# Designing a minibinder against a bacterial VOC family protein

The site on this bacterial VOC family protein poses a mixed chemical problem. A helix rich in charged side chains, with a few nonpolar ones among them, lies beside a loop with exposed backbone groups. A binder covering it must make up for the water it strips from these polar groups while fitting the nonpolar surface between them. All structures and binding outcomes here come from a predictive model, not from measurement.

Target sequence: MRNQPEQNTVKGRIGSINHLRLTVTDIPTAERFYSPLMRFMGYELSGREKDRLAWVKRSGSGVFWLILSAARRDREPARHDLLSPGFHHLAWNADDRDQVDELYRLLVESGATVLDAPAEYDYEPGYYAVFFTDPDGMKLEFVHVPERLRSI

Starting binder: MTLKERVDLLAEKLKKGEADAITVKIQNHTIRIYNKDGKVYVLQIKHEPDGTEKRTIRPTNTLLKFYVEVYLKQQAQ

Structure prediction before any mutation:
Amino acid sequence: MRNQPEQNTVKGRIGSINHLRLTVTDIPTAERFYSPLMRFMGYELSGREKDRLAWVKRSGSGVFWLILSAARRDREPARHDLLSPGFHHLAWNADDRDQVDELYRLLVESGATVLDAPAEYDYEPGYYAVFFTDPDGMKLEFVHVPERLRSI
Amino acid sequence: MTLKERVDLLAEKLKKGEADAITVKIQNHTIRIYNKDGKVYVLQIKHEPDGTEKRTIRPTNTLLKFYVEVYLKQQAQ
């Protein structure tokens, strides 16, 4: 009888983030921004409606959805204020620094707003990130964090 | 000469120290690409709304040809 790894269990999903839902001013505008971003990061479109978009990414350890919903139409749209209590920003992982650079190139070429061009940050050695916004001012980040060395 | 060929040529000259530094403006950043002691660097200057600046310097990477392309496009206009 062959030994099997324990990786077939679904244990360890407690507390993992299942989805994030953002409200956007205009679904067509958000689609133009988010579709190439989500595709670059390996997400698949899982829902496309007049007032809603959803992308899903599956990995060996779980699944995550990003969901966009249309804002109310009976008021003037407000730009997101990340300094008010609530959502500050969202960060996605990159496998390496080259992916951070490539996303930056795609953001610039598409006319997206870049807050900070790719740079290193003192949070961790080799922490390398680009910061940008969606069309409504939602702050976003794409970051590579090298694995820490394990001397033991 | 095609744009790609011009990008490749200038990028190689920058790597060899045979070209002057180039400067590009991308939104709120001024980016200077230069050779120092045989190595290519990128100076990134972020311009804040209050007039202050955030500066970082690093060796160039996969963005060298992208910046050269932006530079050449800005020169054409």

The binder has 77 residues, so higher numbers always belong to the target, whose site includes the helix at R97–E109, the loop at A112–Y121 and the strand residue Y128. Each round alters the running best, initially the starting binder, and is compared with it.

## Round 1: I31→V

I31→V, in the binder's second strand, leaves the modelled interface about as good as before. Isoleucine only grazes target Y104, and the shorter valine makes no lasting contact, so that light touch seems to contribute little. The running best keeps I31.

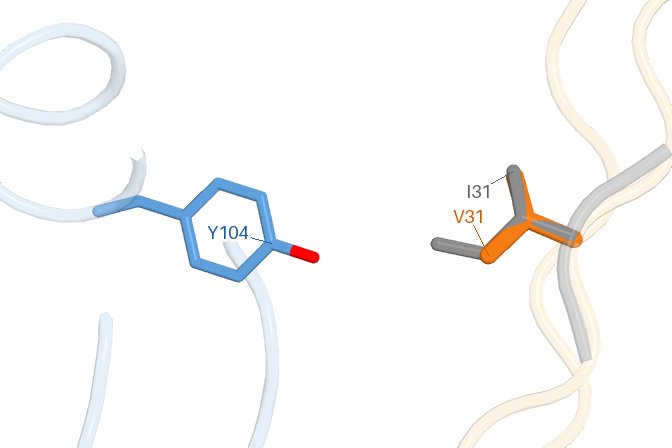
I31→V beside target Y104, with the old side chain gray, the new one orange and the target blue. These views use one predicted model apiece and draw its polar contacts as dashes; the text follows the consensus of the predictions, so the two can differ.

## Round 2: T62→F/F66→D

T62→F/F66→D, both in the binder's second helix, brings a large predicted loss and is dropped. Beforehand, T62 rests on target D98 and F66 covers R105, V108 and E109; afterwards, the model cannot place the binder reliably. A carboxylate near V108 and the acidic E109 is plausibly costly, but the added bulk at 62 may also contribute.

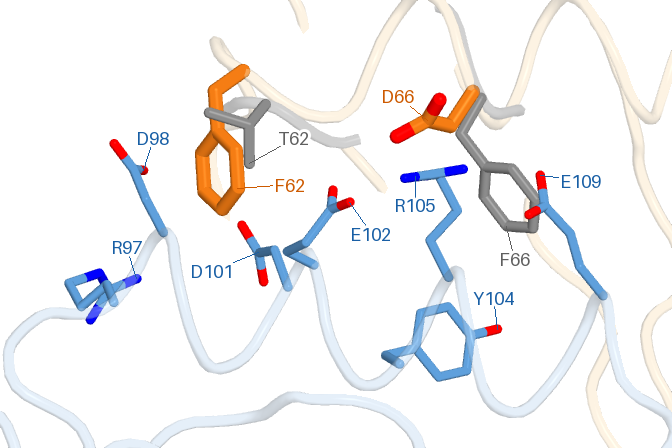
T62→F/F66→D laid onto the earlier design's pose, with target residues including D98, D101, R105 and E109.

## Round 3: Q44→D

With Q44→D in the third strand, the modelled interface deteriorates sharply, and Q44 stays. Glutamine hydrogen-bonds to the backbone of target P118, whereas aspartate, shorter and lacking a donor, merely brushes A117. Binder H29 also leaves target D116 and A117 and bonds to the V114 backbone instead, suggesting that the disturbance spreads along the loop.

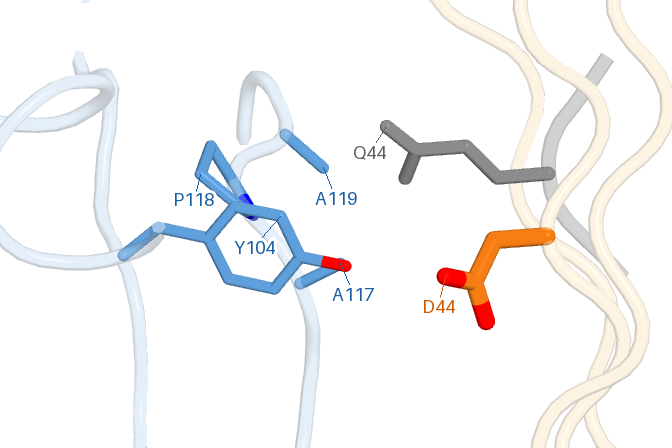
Q44→D with target Y104, A117, P118 and A119.

## Round 4: H29→R

H29→R, in the second strand, makes the design far less likely to bind, by the model, and is discarded. Histidine lies against target D116 and A117 and hydrogen-bonds to the A117 backbone. The arginine variant has no dependable docked arrangement. A compact ring may matter more here than a positive charge near D116.

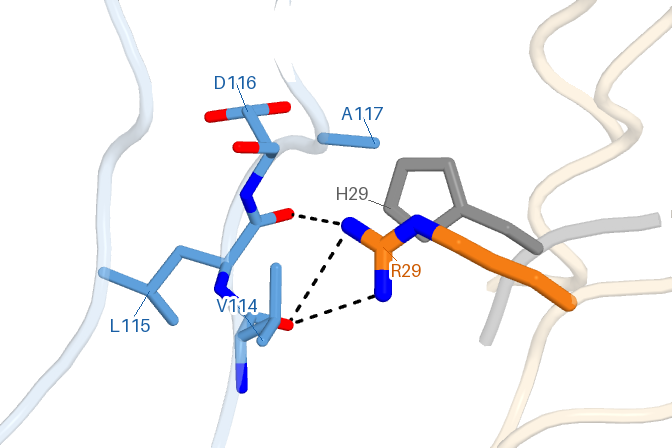
H29→R with target V114, L115, D116 and A117.

## Round 5: Q44→R/I45→R

A large predicted loss follows Q44→R/I45→R in the third strand, so neither change is kept. R44 retains the hydrogen bond to the target P118 backbone, and position 45 has no lasting target contact in either form. Binder K54, however, loses its salt bridge to target D116. Extra positive charge may unsettle the nearby lysines, though the contacts explain the size of the loss poorly.

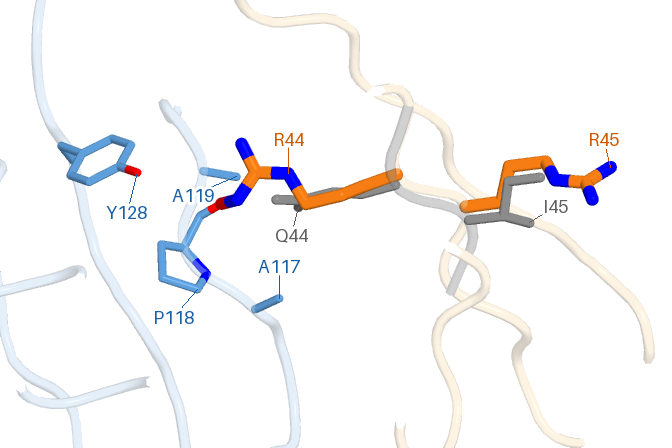
Q44→R/I45→R with target A117, P118, A119 and Y128.

## Round 6: K46→R/T56→F

The modelled interface deteriorates with K46→R/T56→F, in the third and fourth strands, and the pair is dropped. Where T56 skims target A119, phenylalanine lies against A119, E120 and Y128. R46 keeps the salt bridge to target D116 but lacks lysine's hydrogen bond to the L115 backbone, and binder K54 loses its own bridge to D116. The added packing apparently does not repay these polar losses.

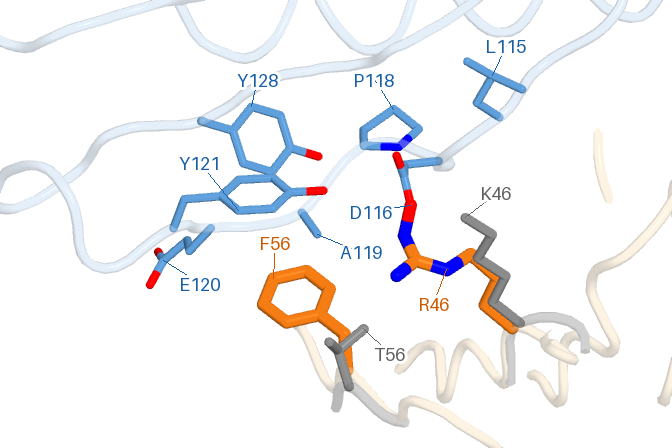
K46→R/T56→F with target residues including L115, D116, A119, E120 and Y128.

## Round 7: Q44→F/Y67→F

Q44→F/Y67→F, in the third strand and second helix, gives a predicted loss and is set aside. F44 trades the hydrogen bond to the target P118 backbone for packing against Y104 and A117, while F67 meets Y104 as the tyrosine does. The missing backbone bond is a plausible cause, but removal of the hydroxyl at 67 is not tested separately.

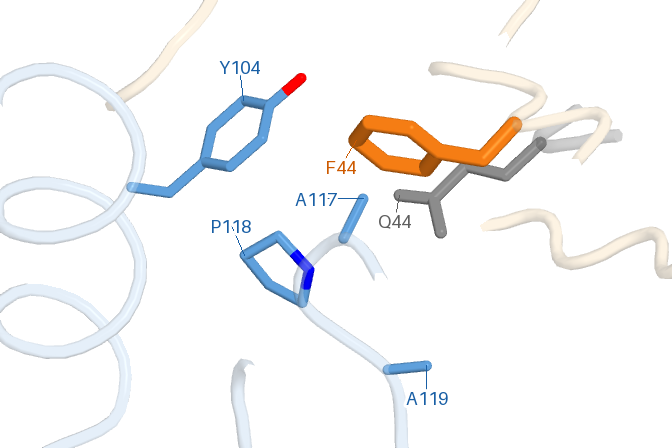
Q44→F with target Y104, A117, P118 and A119.

## Round 8: Q27→V

After Q27→V, in the loop between the first two strands, the design is much less likely to bind, by the model. Glutamine hydrogen-bonds to the backbone of target A112 and V114; valine has no polar side-chain group and holds no steady contact. The amide probably anchors this end of the target loop, and it stays.

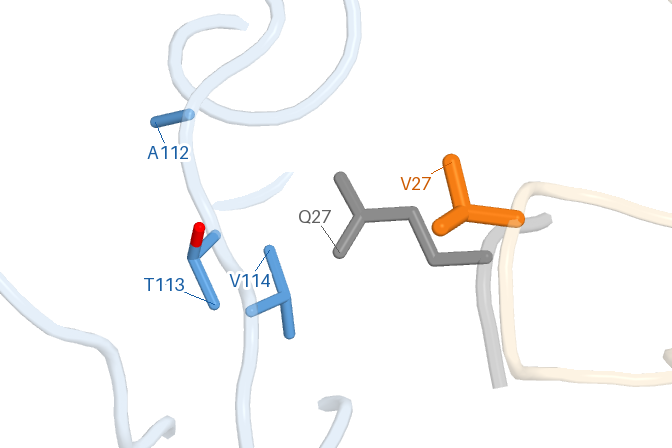
Q27→V with target A112, T113 and V114.

## Round 9: I31→M

With I31→M in the second strand, the modelled interface improves, and the variant becomes the running best. Isoleucine grazes only target Y104, while methionine lightly touches both Y104 and A117. Its longer, flexible chain may better fill the space between the target's helix and loop, a span that neither isoleucine nor valine achieves.

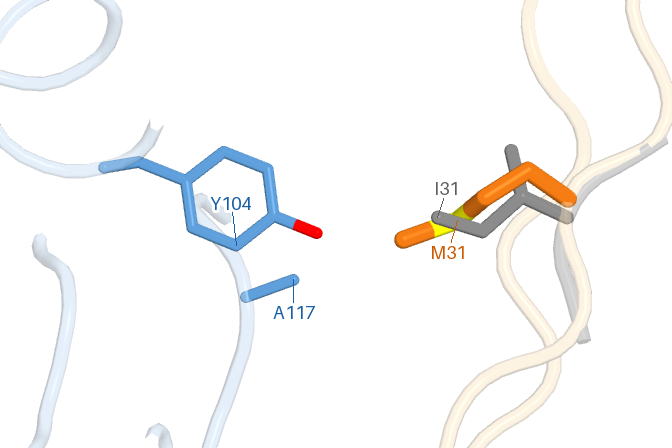
I31→M with target Y104 and A117.

## Round 10: R32→K

R32→K, also in the second strand, produces no appreciable predicted gain or loss, and R32 remains. Neither side chain engages the target steadily. A swap that preserves charge away from the contact surface presumably disturbs little.

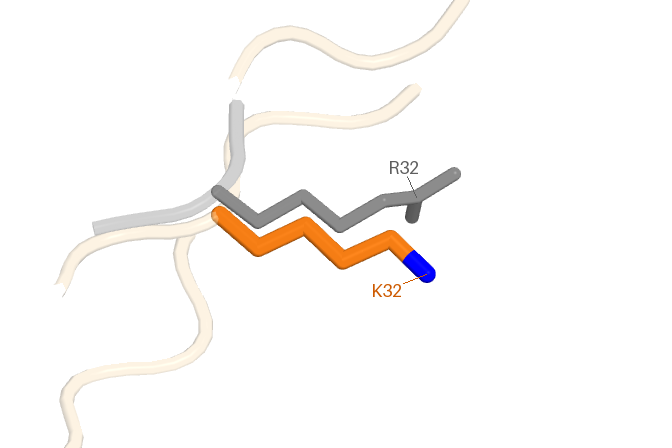
R32→K, with no target residue near enough to be drawn.

## Round 11: F66→I

F66→I in the second helix causes a large predicted loss and is not kept. Isoleucine still meets target R105 and E109 but loses the ring's contact with V108. Binder T62 also switches its hydrogen bond from target D98 to D101. A side chain that branches next to the backbone may reach V108 poorly and sit less comfortably in a helix.

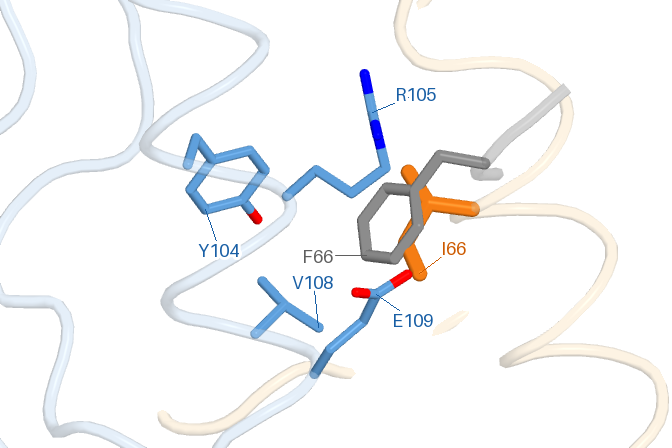
F66→I with target Y104, R105, V108 and E109.

## Round 12: F66→L

F66→L leaves the design about as likely to bind, by the model, so the running best keeps F66. Leucine holds target R105 and V108 and exchanges E109 for Y104, which binder Y67 no longer packs against. Set beside the isoleucine result, this suggests that position 66 needs a nonpolar group that reaches V108, and that it need not be aromatic.

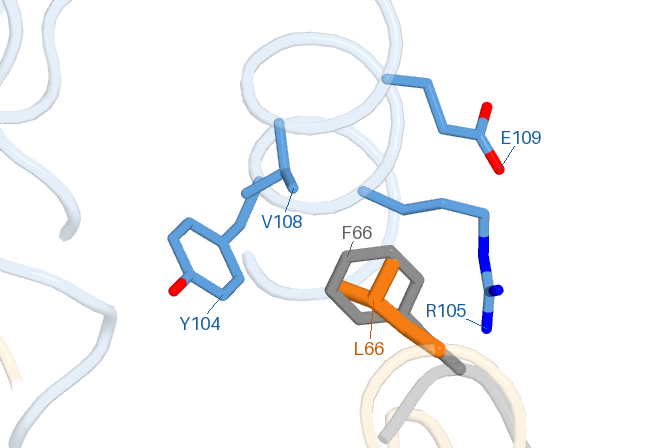
F66→L with target Y104, R105, V108 and E109.

## Round 13: I26→T

The modelled interface deteriorates severely with I26→T in the first strand, and I26 is retained. Isoleucine sits against target V108, whereas the smaller, more polar threonine only skims Y104. As at position 66, giving up nonpolar contact with V108 appears expensive.

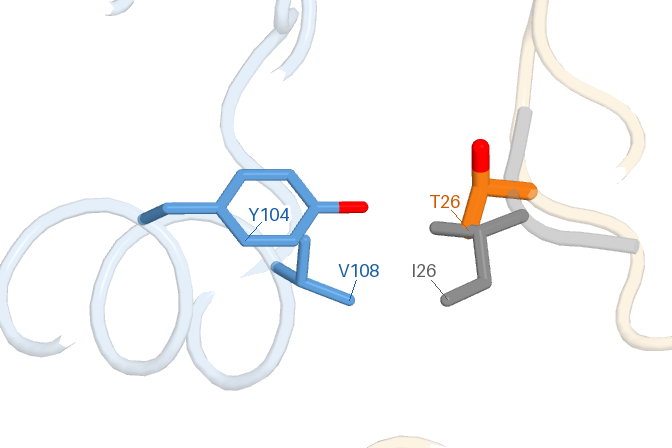
I26→T with target Y104 and V108.

## Round 14: K46→L/Y67→M

K46→L/Y67→M, in the third strand and second helix, yields a large predicted loss and is discarded. Leucine can form neither lysine's salt bridge to target D116 nor its hydrogen bond to the L115 backbone, and it only brushes those residues. Methionine gives up tyrosine's packing against target Y104. Contacts with both loop and helix suffer, and either could account for the result.

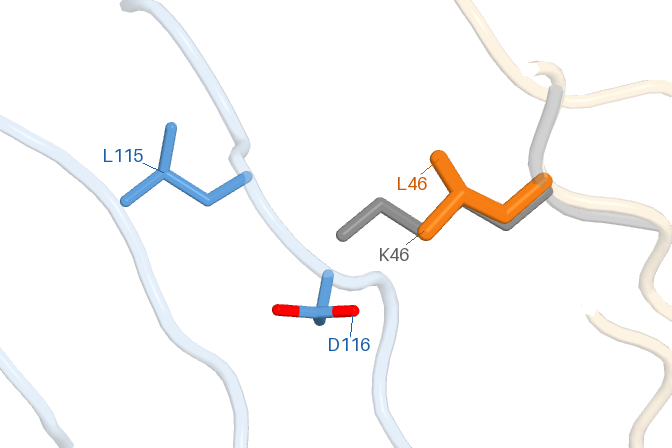
K46→L with target L115 and D116.

## Round 15: T62→I/F66→N

By the model, T62→I/F66→N in the second helix makes binding far less likely, and the running best stands. I62 lies against the target's acidic D98, D101 and E102 without threonine's hydrogen bond to D98. N66 keeps only R105, losing V108 and E109. Both changes look mismatched, with a nonpolar group among carboxylates and a polar one where the ring covers valine.

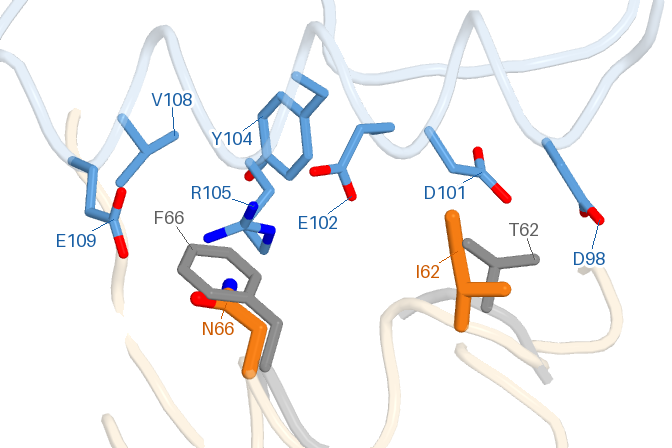
T62→I/F66→N with target residues including D98, D101, E102, R105 and V108.

## Round 16: L43→H/E53→K

L43→H/E53→K, in the third and fourth strands, brings a predicted gain and joins M31 in the running best. Neither position contacts the target steadily, before or after. Elsewhere, binder R55 now hydrogen-bonds to the target E120 backbone and rests on Y121, and binder I57 meets A119. In exchange, binder R58 leaves target Y128 and F66 leaves E109.

The effect seems indirect, perhaps a resettling of the fourth strand or a better charge match to this acidic site. Neither change can be credited alone.

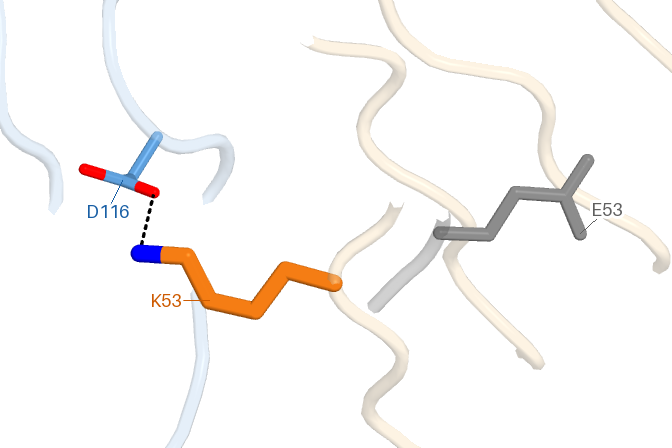
E53→K with target D116.

## Round 17: K46→R/I57→K

With K46→R/I57→K in the third and fourth strands, the modelled interface deteriorates greatly, and both changes are dropped. R46 again bridges to target D116 but misses the L115 backbone. K57 only grazes target A119, where isoleucine packs, and binder R55 loses E120 and Y121. Binder T60 also loses its hydrogen bond to target D98. The grip appears to loosen in several places, with each change's share unresolved.

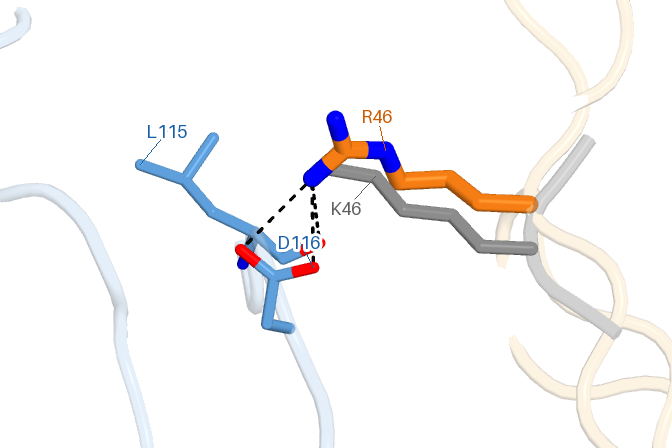
K46→R with target L115 and D116.

## Round 18: I26→K

I26→K in the first strand leads to a large predicted loss and is not carried forward. Lysine still lies against target V108, although binder Y67 loses the hydrogen bond it makes to target Y104 in the running best. Touching V108 is apparently not enough. Together with the threonine result, this suggests that the position needs a fully nonpolar side chain.

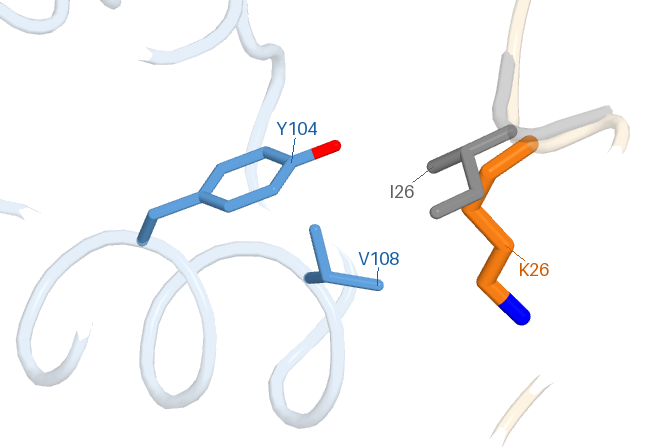
I26→K with target Y104 and V108.

## Round 19: K65→Y/Y67→W

K65→Y/Y67→W in the second helix leaves the design less likely to bind, by the model, and is set aside. Position 65 has no lasting target contact either way. Tryptophan packs against target Y104 without tyrosine's hydrogen bond, and binder R55 and I57 lose their hold on target A119–Y121, although R58 regains Y128. The larger ring may shift the binder, but an effect of Y65 cannot be excluded.

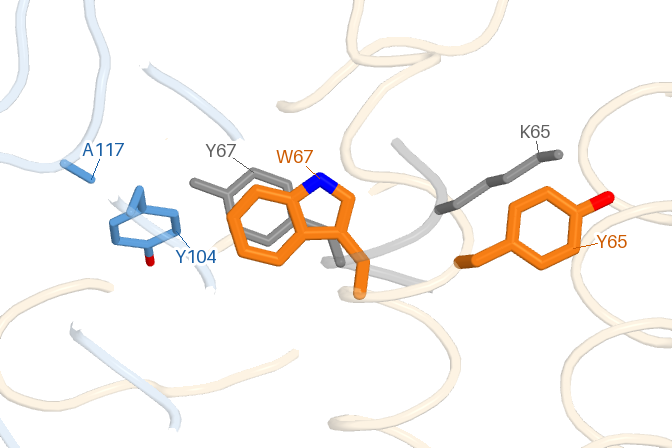
K65→Y/Y67→W with target Y104 and A117.

## The final design: I31→M/L43→H/E53→K

The overall best design carries I31→M/L43→H/E53→K. By the model, it is far more likely to bind than the starting binder, and its interface is predicted with confidence.

Final binder: MTLKERVDLLAEKLKKGEADAITVKIQNHTMRIYNKDGKVYVHQIKHEPDGTKKRTIRPTNTLLKFYVEVYLKQQAQ

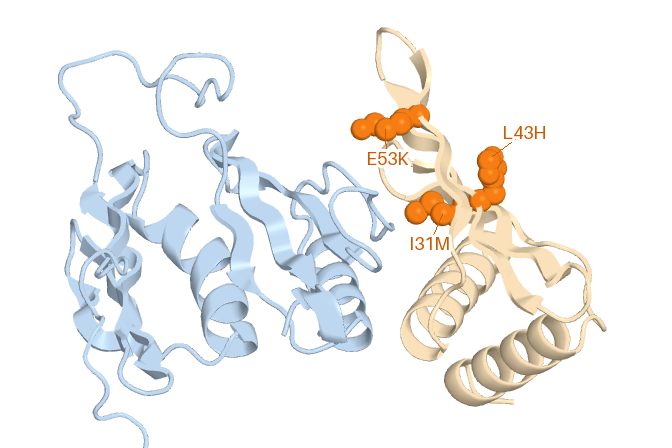
The whole final complex, with the target pale blue, the binder pale orange and the side chains from I31→M/L43→H/E53→K as orange spheres.

## What this target wants from a binder

Along the target loop, the predictions favor polar side chains that hydrogen-bond to backbone: binder Q27 to A112 and V114, H29 to A117, Q44 to P118, K46 to L115 and R55 to E120. K46 also pairs with target D116, and I57 adds packing against A119.

On the target helix, they favor nonpolar cover for Y104 and V108, supplied by binder I26, L63, phenylalanine or leucine at 66, and Y67, which also hydrogen-bonds to Y104. Methionine at 31 reaches lightly between helix and loop. At the helix's acidic end, the small hydroxyl side chains of binder T60 and T62 offer hydrogen bonds to the D98–D101 patch. H43 and K53 are favored as a pair, despite having no steady target contact.

The predictions argue against polar or charged residues at 26, valine at 27, arginine at 29, aspartate at 44 and isoleucine at 66. Replacing K46 or Y67, or making 66 polar, also accompanies predicted losses, though only in combined changes. Extra bulk or positive charge is no dependable substitute, in these models, for backbone hydrogen bonds and a close nonpolar fit around target V108.